# Fitting a helical minibinder to sulfide:quinone oxidoreductase

This site on sulfide:quinone oxidoreductase from Pseudomonadota posed a mixed chemical problem. Charged side chains and exposed loop backbone lay beside a small nonpolar patch on a helix, so a binder had to cover that patch while compensating polar groups for the water they lost.

Target sequence: MPPKPLSQSVAVHAQLSEEDVAAAARQGYRSVVSNRPDGEEEGQPSAAQIEQASQRHGLTFAHVPVISGQITDDDVEKFASTLKGLPEPVLCFCRTGTRSASLWVLAKSDEHPVGHLLERARAAGYDLEALRPRMEARAAD

Starting binder, 65 residues: SRKARQRREIDRFYEEQYLLLLAQLQAAKQQPDGAQRRANVAETKDQIQILLGDYRVELEKLARQ

Predicted complex (target, then binder):
């Protein structure tokens, strides 16, 4: 499955294999972020394995794990801070890309209209309307 | 009361979004078997988990008022 762009700077993806990391490097991605905790699923590549694959292909790697349904404001701030320090474009992943897309719309709410962010997520295949109240609260300050 | 009205508004919003995601899930399950159907089903289930978590957060905020 190809990466799903949210912006020119960020795309999301389901769990990456080492082959997917190699493909991302060939497609011009400069960084990989995992939003997936280790051990969620049997046979899941560890963050360390994806980090090593990223390094072999010259990509910067960060691990900002979040639990589905429990994305805290601290998680959002860590994700936002991490993105600012990474060479772009950035490929973020979790199990299906949904947590990564959720973090992105929350992190960008103070920079872009909430409706625009939700439209970008929907174009990538993620209906994140449930996050609108939280996004609006962030946008207000 | 204001708090009771706010609770009803939260419940209505999240119920409406939940019903939309359930419809999306059922539509995804009707797609031809294969990797794309499996991805769409998994993505929609994860979106439901995000909704349930955010609903919990909104109820916690209301309780603190």
């Amino acid at each position: 499955m190809p990466p799903k762009p949210l912006s020119q700077s960020v795309a999301v993806h389901a769990q990456l294999s080492e082959e997917d990391v190699a493909a991302a490097a060939r497609q011009g991605y400069r960084s990989v972020v995992s939003n997936r905790p280790d051990g969620e699923e049997e046979g899941q590549p560890s963050a360390a394995q994806i980090e090593q694959a990223s390094q072999r292909h010259g990509l910067t790697f960060a691990h900002v794990p979040v639990i589905s349904g429990q994305i805290t404001d601290d998680d959002v701030e860590k994700f936002a801070s991490t993105l600012k320090g990474l060479p772009e474009p950035v490929l973020c992943f979790c199990r299906t890309g949904t947590r990564s897309a959720s973090l992105w719309v929350l992190a960008k709410s103070d920079e872009h209209p909430v409706g625009h962010l939700l439209e970008r997520a929907r174009a990538a295949g993620y209906d994140l309307e449930a996050l609108r109240p939280r996004m609006e609260a962030r946008a207000a300050d | 009361s204001r708090k009771a009205r706010q609770r009803r508004e939260i419940d209505r919003f999240y119920e409406e979004q939940y019903l939309l995601l359930l419809a999306q899930l059922q539509a995804a399950k009707q797609q031809p078997d294969g990797a794309q159907r499996r991805a769409n089903v998994a993505e929609t289930k994860d979106q439901i988990q995000i909704l349930l978590g955010d609903y919990r957060v909104e109820l916690e905020k209301l309780a603190r008022q």

Every structure and binding change here came from computational prediction, not measurement. Each candidate was made from the running best and compared with it. Residues belong to the binder unless marked as the target's.

## Helix 2 and the target's polar loops

The first candidate combined p.Glu43Gln and p.Leu51Met, both on helix 2. Glu43 had formed a salt bridge with target Lys4 and rested against target Thr96, while Leu51 touched target Ala130. Predicted affinity rose sharply, and both substitutions were carried forward. Gln43 hydrogen-bonded to the target's Lys4 and Gly125 backbone and lay against its Thr96 and Tyr126. Met51 kept the old contact, and Gln17 reached target Glu129 and Ala130. An amide can donate hydrogen bonds where a carboxylate cannot, which may have helped, but neither substitution was tested alone.

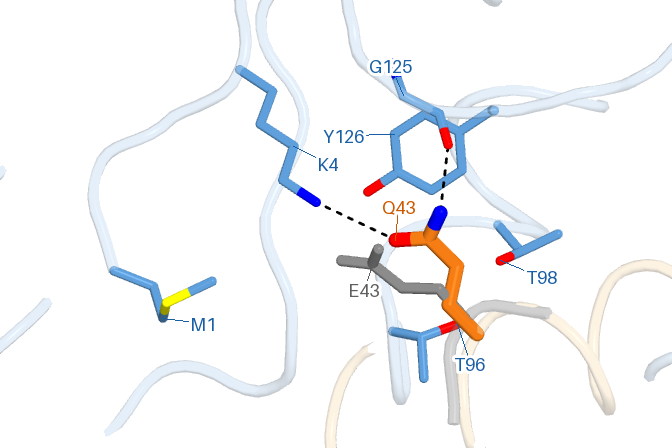
The p.Glu43Gln site, with the old side chain gray, the new one orange, and target residues including Lys4, Thr96, Gly125 and Tyr126 blue. Each close-up shows one of several predicted models, with close polar atoms joined by dashes; only those that persist from model to model count as bonds in the text.

Next, p.Phe13Val on helix 1 was paired with p.Gln47Asn on helix 2. Phe13 had covered target Ala130 and Pro133, while Gln47 lay against target Tyr126 and Asp127, hydrogen-bonding to the latter's backbone. Predicted affinity fell steeply. No reliable binding arrangement emerged, perhaps because the shorter side chains could not reach their partners.

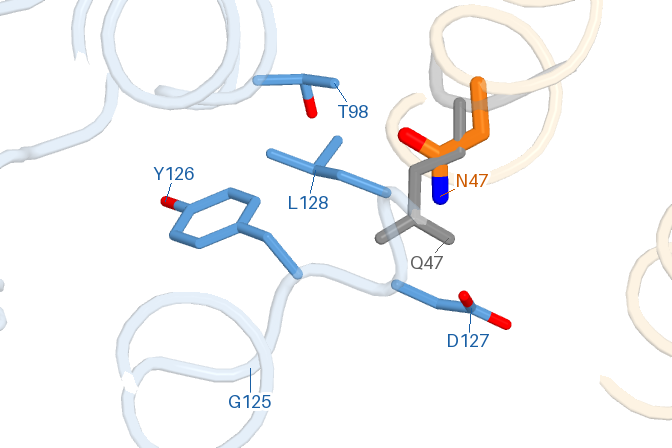
Substitution p.Gln47Asn beside target Tyr126 and Asp127.

With p.Asp46His, helix 2 changed at a residue that had salt-bridged to target Arg95, hydrogen-bonded to target Thr96 and touched target Thr98. The fall in predicted affinity was large. The binder sat differently and His46 had no stable partner, suggesting that the compact carboxylate had helped fix its position.

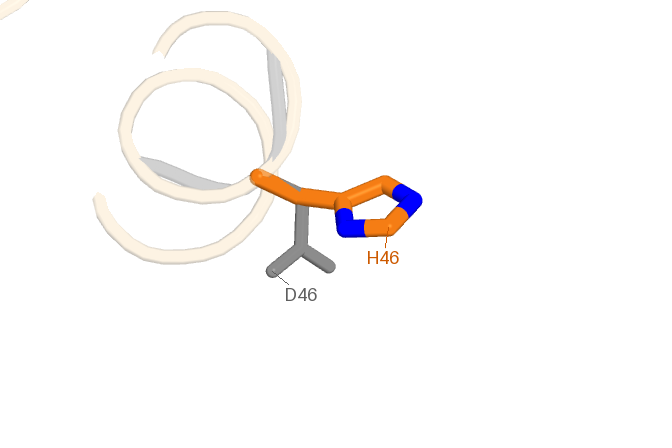
Substitution p.Asp46His, with the old binder laid onto the new pose and no target residue close enough to draw.

Substitution p.Gln43Ala replaced the amide linking the target's Lys4 and Gly125 backbone. Predicted affinity dropped far below the running best. The binder could not be placed with confidence, plausibly because a methyl group offered neither hydrogen bonds nor reach.

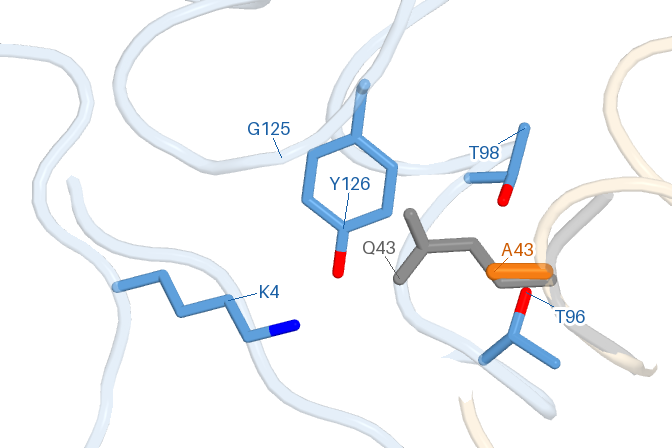
Substitution p.Gln43Ala near target Lys4, Thr96 and Gly125.

Another candidate carried p.Asp46Tyr and p.Asp54Glu. Asp46 had paired with target Arg95, while Asp54, two turns along, touched target Leu131 and salt-bridged to target Arg134. Predicted affinity fell heavily, and the complex was uncertain. Swapping the small acid at 46 for a ring was a likely cause, though the longer acid at 54 could have contributed.

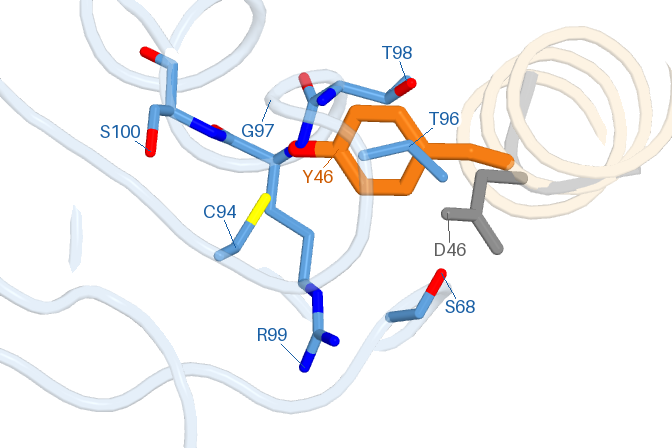
Substitution p.Asp46Tyr, laid onto the earlier pose, near target Ser68, Thr96 and Thr98.

Substitutions p.Gln43Trp and p.Gln49Tyr came together. Gln43 had bonded to target Lys4 and Gly125, whereas Gln49 only grazed target Ser68 and Gly69. A large loss of predicted affinity followed. There was no dependable structure to inspect, but tryptophan may have been too bulky to stand in for the amide.

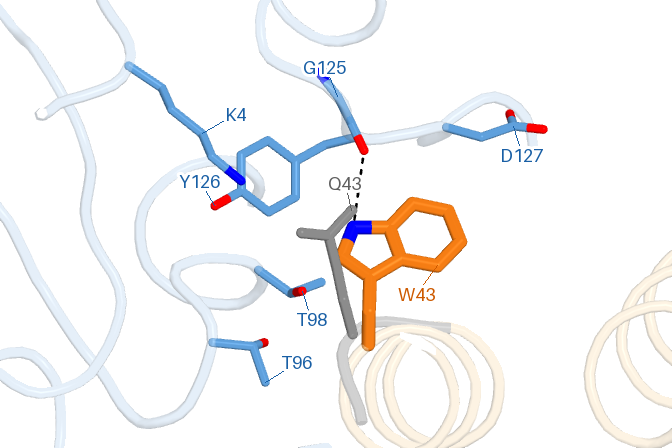
Substitution p.Gln43Trp among target Lys4, Thr96 and Tyr126.

The pair p.Asp46Leu and p.Ile50Gly altered the partners of target Arg95 and Leu131, respectively. Predicted affinity fell sharply, with no convincing placement of the binder. Leucine cannot form a salt bridge, and glycine removes packing and tends to loosen helices, so either could have been responsible.

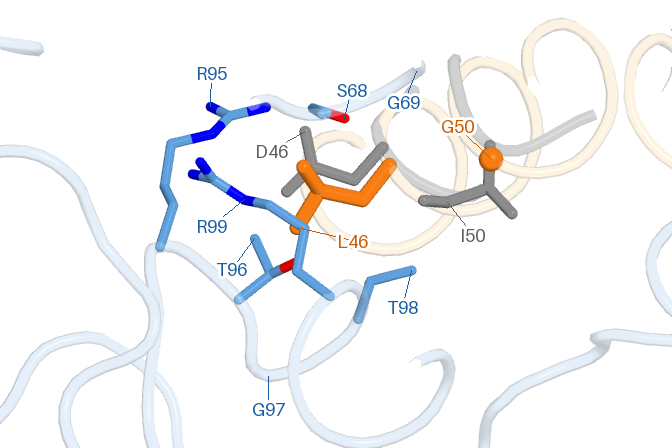
Substitutions p.Ile50Gly and p.Asp46Leu, laid onto the earlier pose, near target Gly69, Arg95 and Thr96.

In p.Gln43Lys, an amine replaced the amide that had hydrogen-bonded to target Lys4. Predicted affinity was much lower. The binder shifted, leaving Lys43 without a lasting contact. Lysine's charged amine cannot accept a hydrogen bond and may have been repelled by target Lys4.

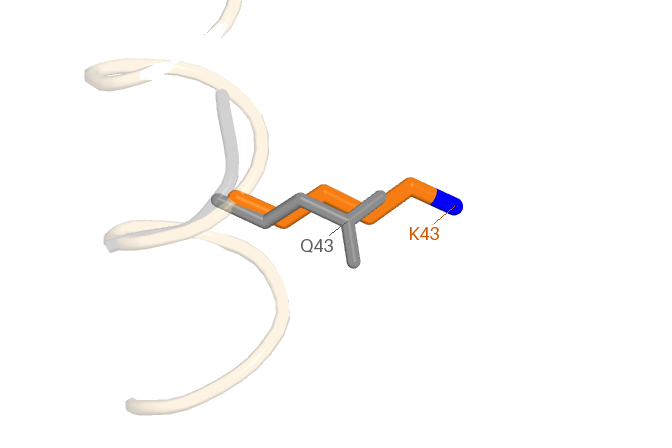
Substitution p.Gln43Lys, with the old binder laid onto the new pose and no target residue within drawing distance.

## Both helices around target Asp127

On helix 1, p.Gln24Arg changed a residue that had only brushed target Asp127. Predicted affinity fell. Arg24 made a salt bridge to that aspartate, but Leu21 lost contact with it, and Gln47 came off target Tyr126. The new ion pair apparently did not repay the lost packing.

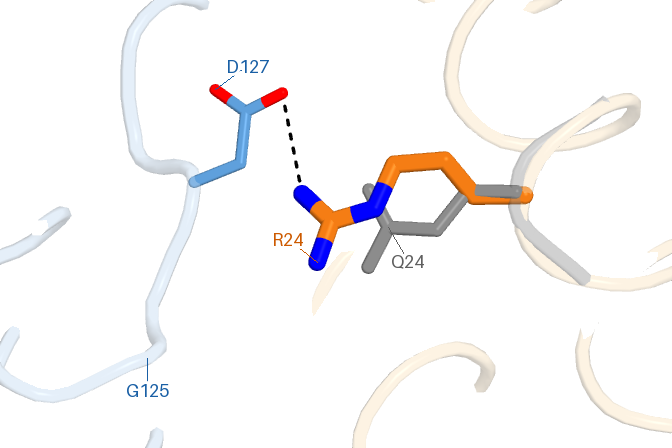
Substitution p.Gln24Arg beside target Gly125 and Asp127.

The next candidate joined p.Gln47Glu to p.Asp54Ala. Gln47 had bonded to the backbone of target Asp127, and Asp54 had paired with target Arg134. Predicted affinity dropped steeply, leaving no trustworthy complex. A carboxylate at 47 may have been repelled by target Asp127, although its effect was not isolated.

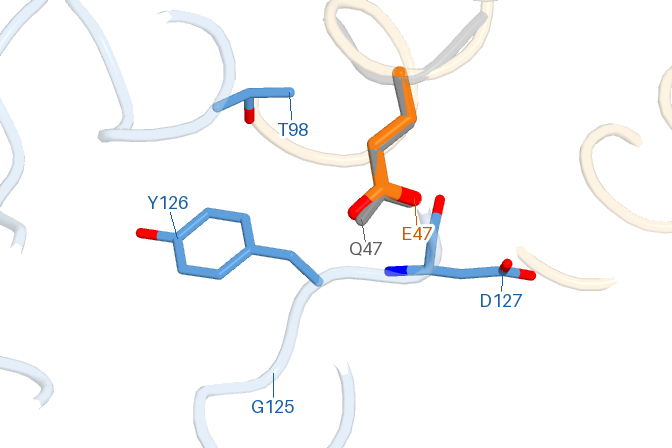
Substitution p.Gln47Glu, laid onto the earlier pose, near target Tyr126 and Asp127.

Substitution p.Leu20Arg changed a helix 1 position that had no consistent target contact. Predicted affinity rose, and this candidate became the running best. Arg20 salt-bridged to target Asp127 and lay against target Glu129. Reaching these acids seemingly outweighed the like charge of nearby target Arg122.

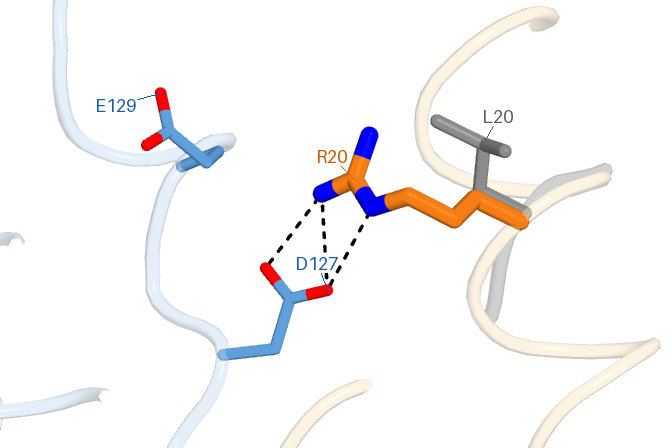
Substitution p.Leu20Arg with target Asp127 and Glu129.

Then came p.Tyr14Ile with p.Gln47Gly. Tyr14, on helix 1, had skimmed target Ala130 and Pro133, while Gln47 held target Tyr126 and Asp127. Predicted affinity declined. Ile14 found no regular partner, Gly47 scarcely reached target Thr98, and Leu21 left target Asp127, although Asp54 gained packing against target Arg134. Losing the glutamine's hold on the loop probably contributed.

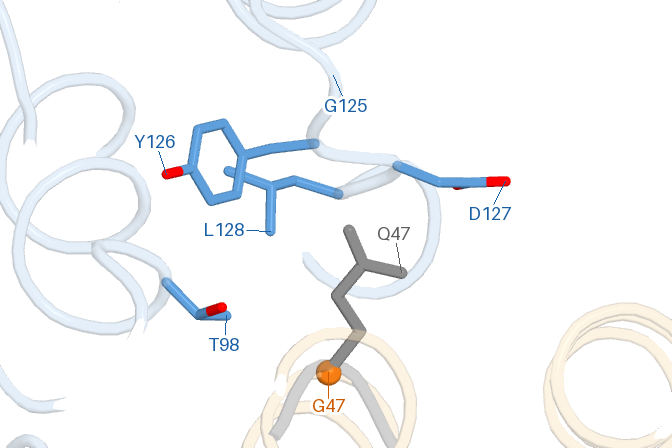
Substitution p.Gln47Gly near target Thr98, Tyr126 and Asp127.

Substitutions p.Arg20Lys and p.Gln43Asn shortened the side chains that had engaged target Asp127 and Lys4, respectively. Predicted affinity fell a long way. Lys20 made no persistent contact, Asn43 only grazed its neighbors, and Gln24 lost a hydrogen bond to target Asp127. Keeping the charge and the amide was apparently insufficient without the same reach.

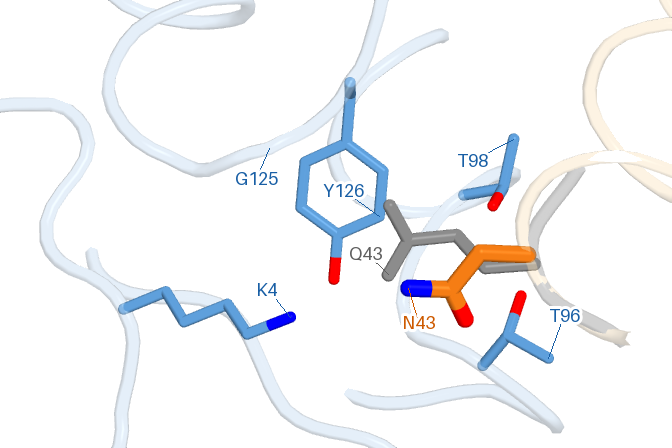
Substitution p.Gln43Asn among target Lys4, Thr96, Gly125 and Tyr126.

## The surface around target Pro133 and Arg134

One candidate combined p.Tyr14Phe and p.Asp54Thr. Tyr14 had lightly touched target Ala130 and Pro133, while Asp54 met target Leu131 and salt-bridged to target Arg134. Predicted affinity rose, and both were kept. Phe14 remained peripheral, and Thr54 retained the packing without the salt bridge. Val57 and Glu58 now met target Arg134 and Pro133, respectively. A snugger fit along helix 2 may explain the gain, which could not be assigned to either substitution.

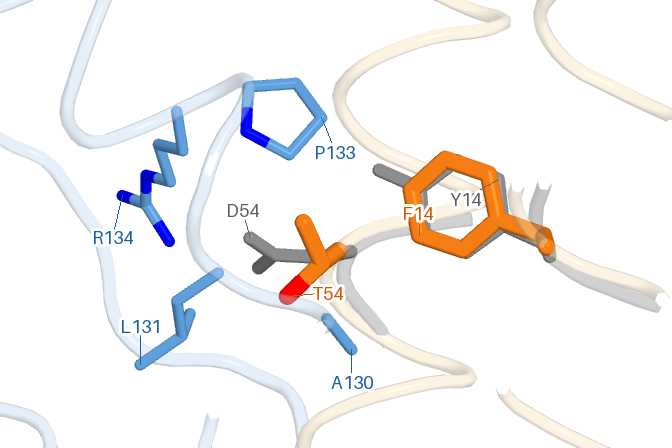
Substitutions p.Asp54Thr and p.Tyr14Phe with target Ala130, Leu131, Pro133 and Arg134.

With p.Gly53Tyr, a ring was added to helix 2 where glycine had just brushed target Gly69. Predicted affinity held about level, so Gly53 stayed. Tyr53 lay across target Gly69, Gln70 and Ile71, and Gln17 and Ile50 gained contacts, while Gln24 lost packing against target Asp127. The contacts did not clearly explain why the broader interface brought no benefit.

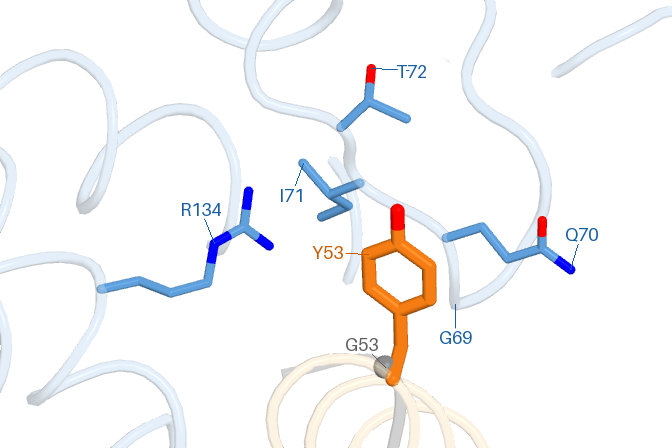
Substitution p.Gly53Tyr beside target Gly69, Gln70 and Ile71.

One turn further along, p.Val57Gln replaced a side chain resting on target Arg134. Predicted affinity was essentially unchanged, and Val57 was retained. Gln57 hydrogen-bonded to the target's Arg134 and Ile71 backbone, perhaps an even trade for lost packing and displaced water.

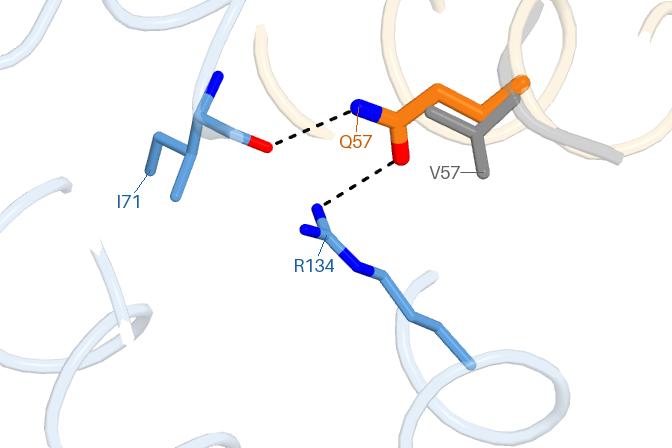
Substitution p.Val57Gln with target Ile71 and Arg134.

## Gln47 and its neighbors

Substitution p.Gln24Arg was also tried with p.Gln47Arg. Both glutamines had hydrogen-bonded to target Asp127, with Gln47 engaging its backbone. Predicted affinity fell sharply. Arg24 salt-bridged to that aspartate but approached target Arg122, and Arg47 bonded to the backbone of target Gly125. Arg20, Leu21 and Gln43 lost contacts with target Glu129, Asp127 and Lys4, respectively, suggesting that crowded positive side chains disturbed the fit.

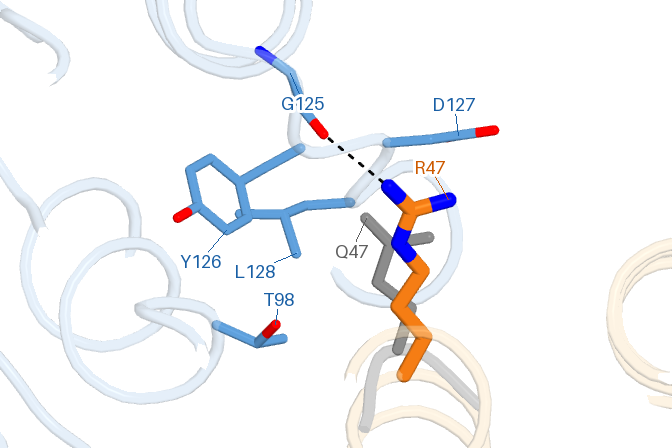
Substitution p.Gln47Arg near target Gly125, Tyr126 and Asp127.

Together, p.Asp46Leu and p.Gln47Phe replaced the partners of the target's Arg95 and Asp127 backbone. The result was a large drop in predicted affinity. No credible complex formed, plausibly because hydrocarbon side chains left those polar groups unsatisfied.

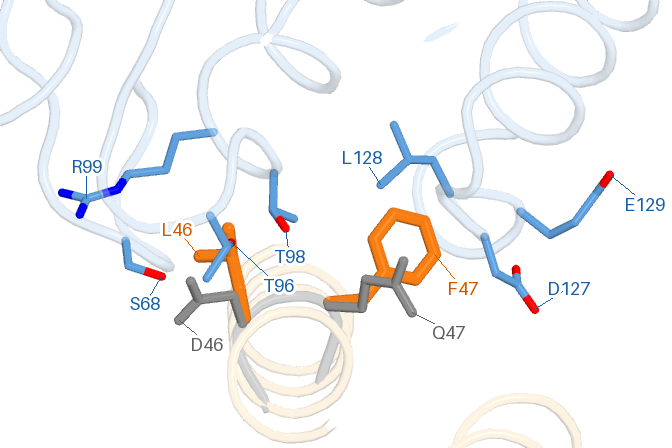
Substitutions p.Gln47Phe and p.Asp46Leu, laid onto the earlier pose, near target Thr96, Thr98 and Asp127.

## The whole interface

The best design carried p.Tyr14Phe, p.Leu20Arg, p.Glu43Gln, p.Leu51Met and p.Asp54Thr. Its predicted affinity was far above that of the start, and its interface was modelled with confidence.

Final sequence: SRKARQRREIDRFFEEQYLRLLAQLQAAKQQPDGAQRRANVAQTKDQIQIMLGTYRVELEKLARQ

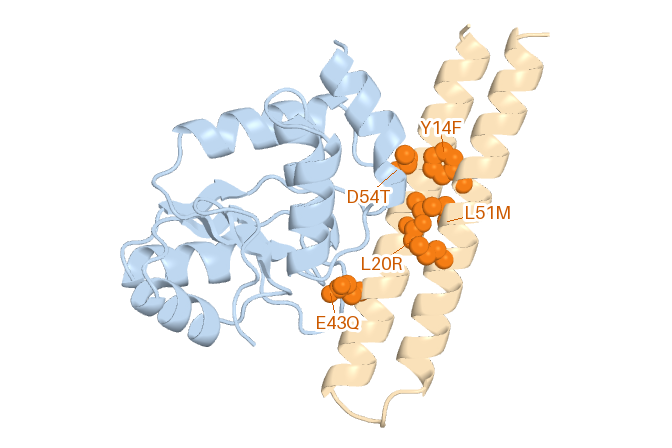
The final complex, with the target pale blue, the binder pale orange, and side chains that differ from the start as orange spheres.

The predictions favored a precisely sized polar center on helix 2: a small acid at 46 for target Arg95 and Thr96, and glutamines at 43 and 47 for the backbone of target Gly125 and Asp127. Single substitutions supported this at 43 and 46, whereas the evidence at 47 came only from pairs.

Around that center, the favored design covered the target's Ala130, Leu131 and Pro133 with nonpolar Phe13, Ile50 and Met51 and small, neutral Thr54. Arginine helped at 20, where it reached target Asp127, but hurt at 24 despite pairing with the same acid. Extra contacts at 53 and 57 made little difference. The predictions argued against shortening, enlarging or charging the central glutamines, replacing Asp46, or adding a salt bridge at the expense of existing packing.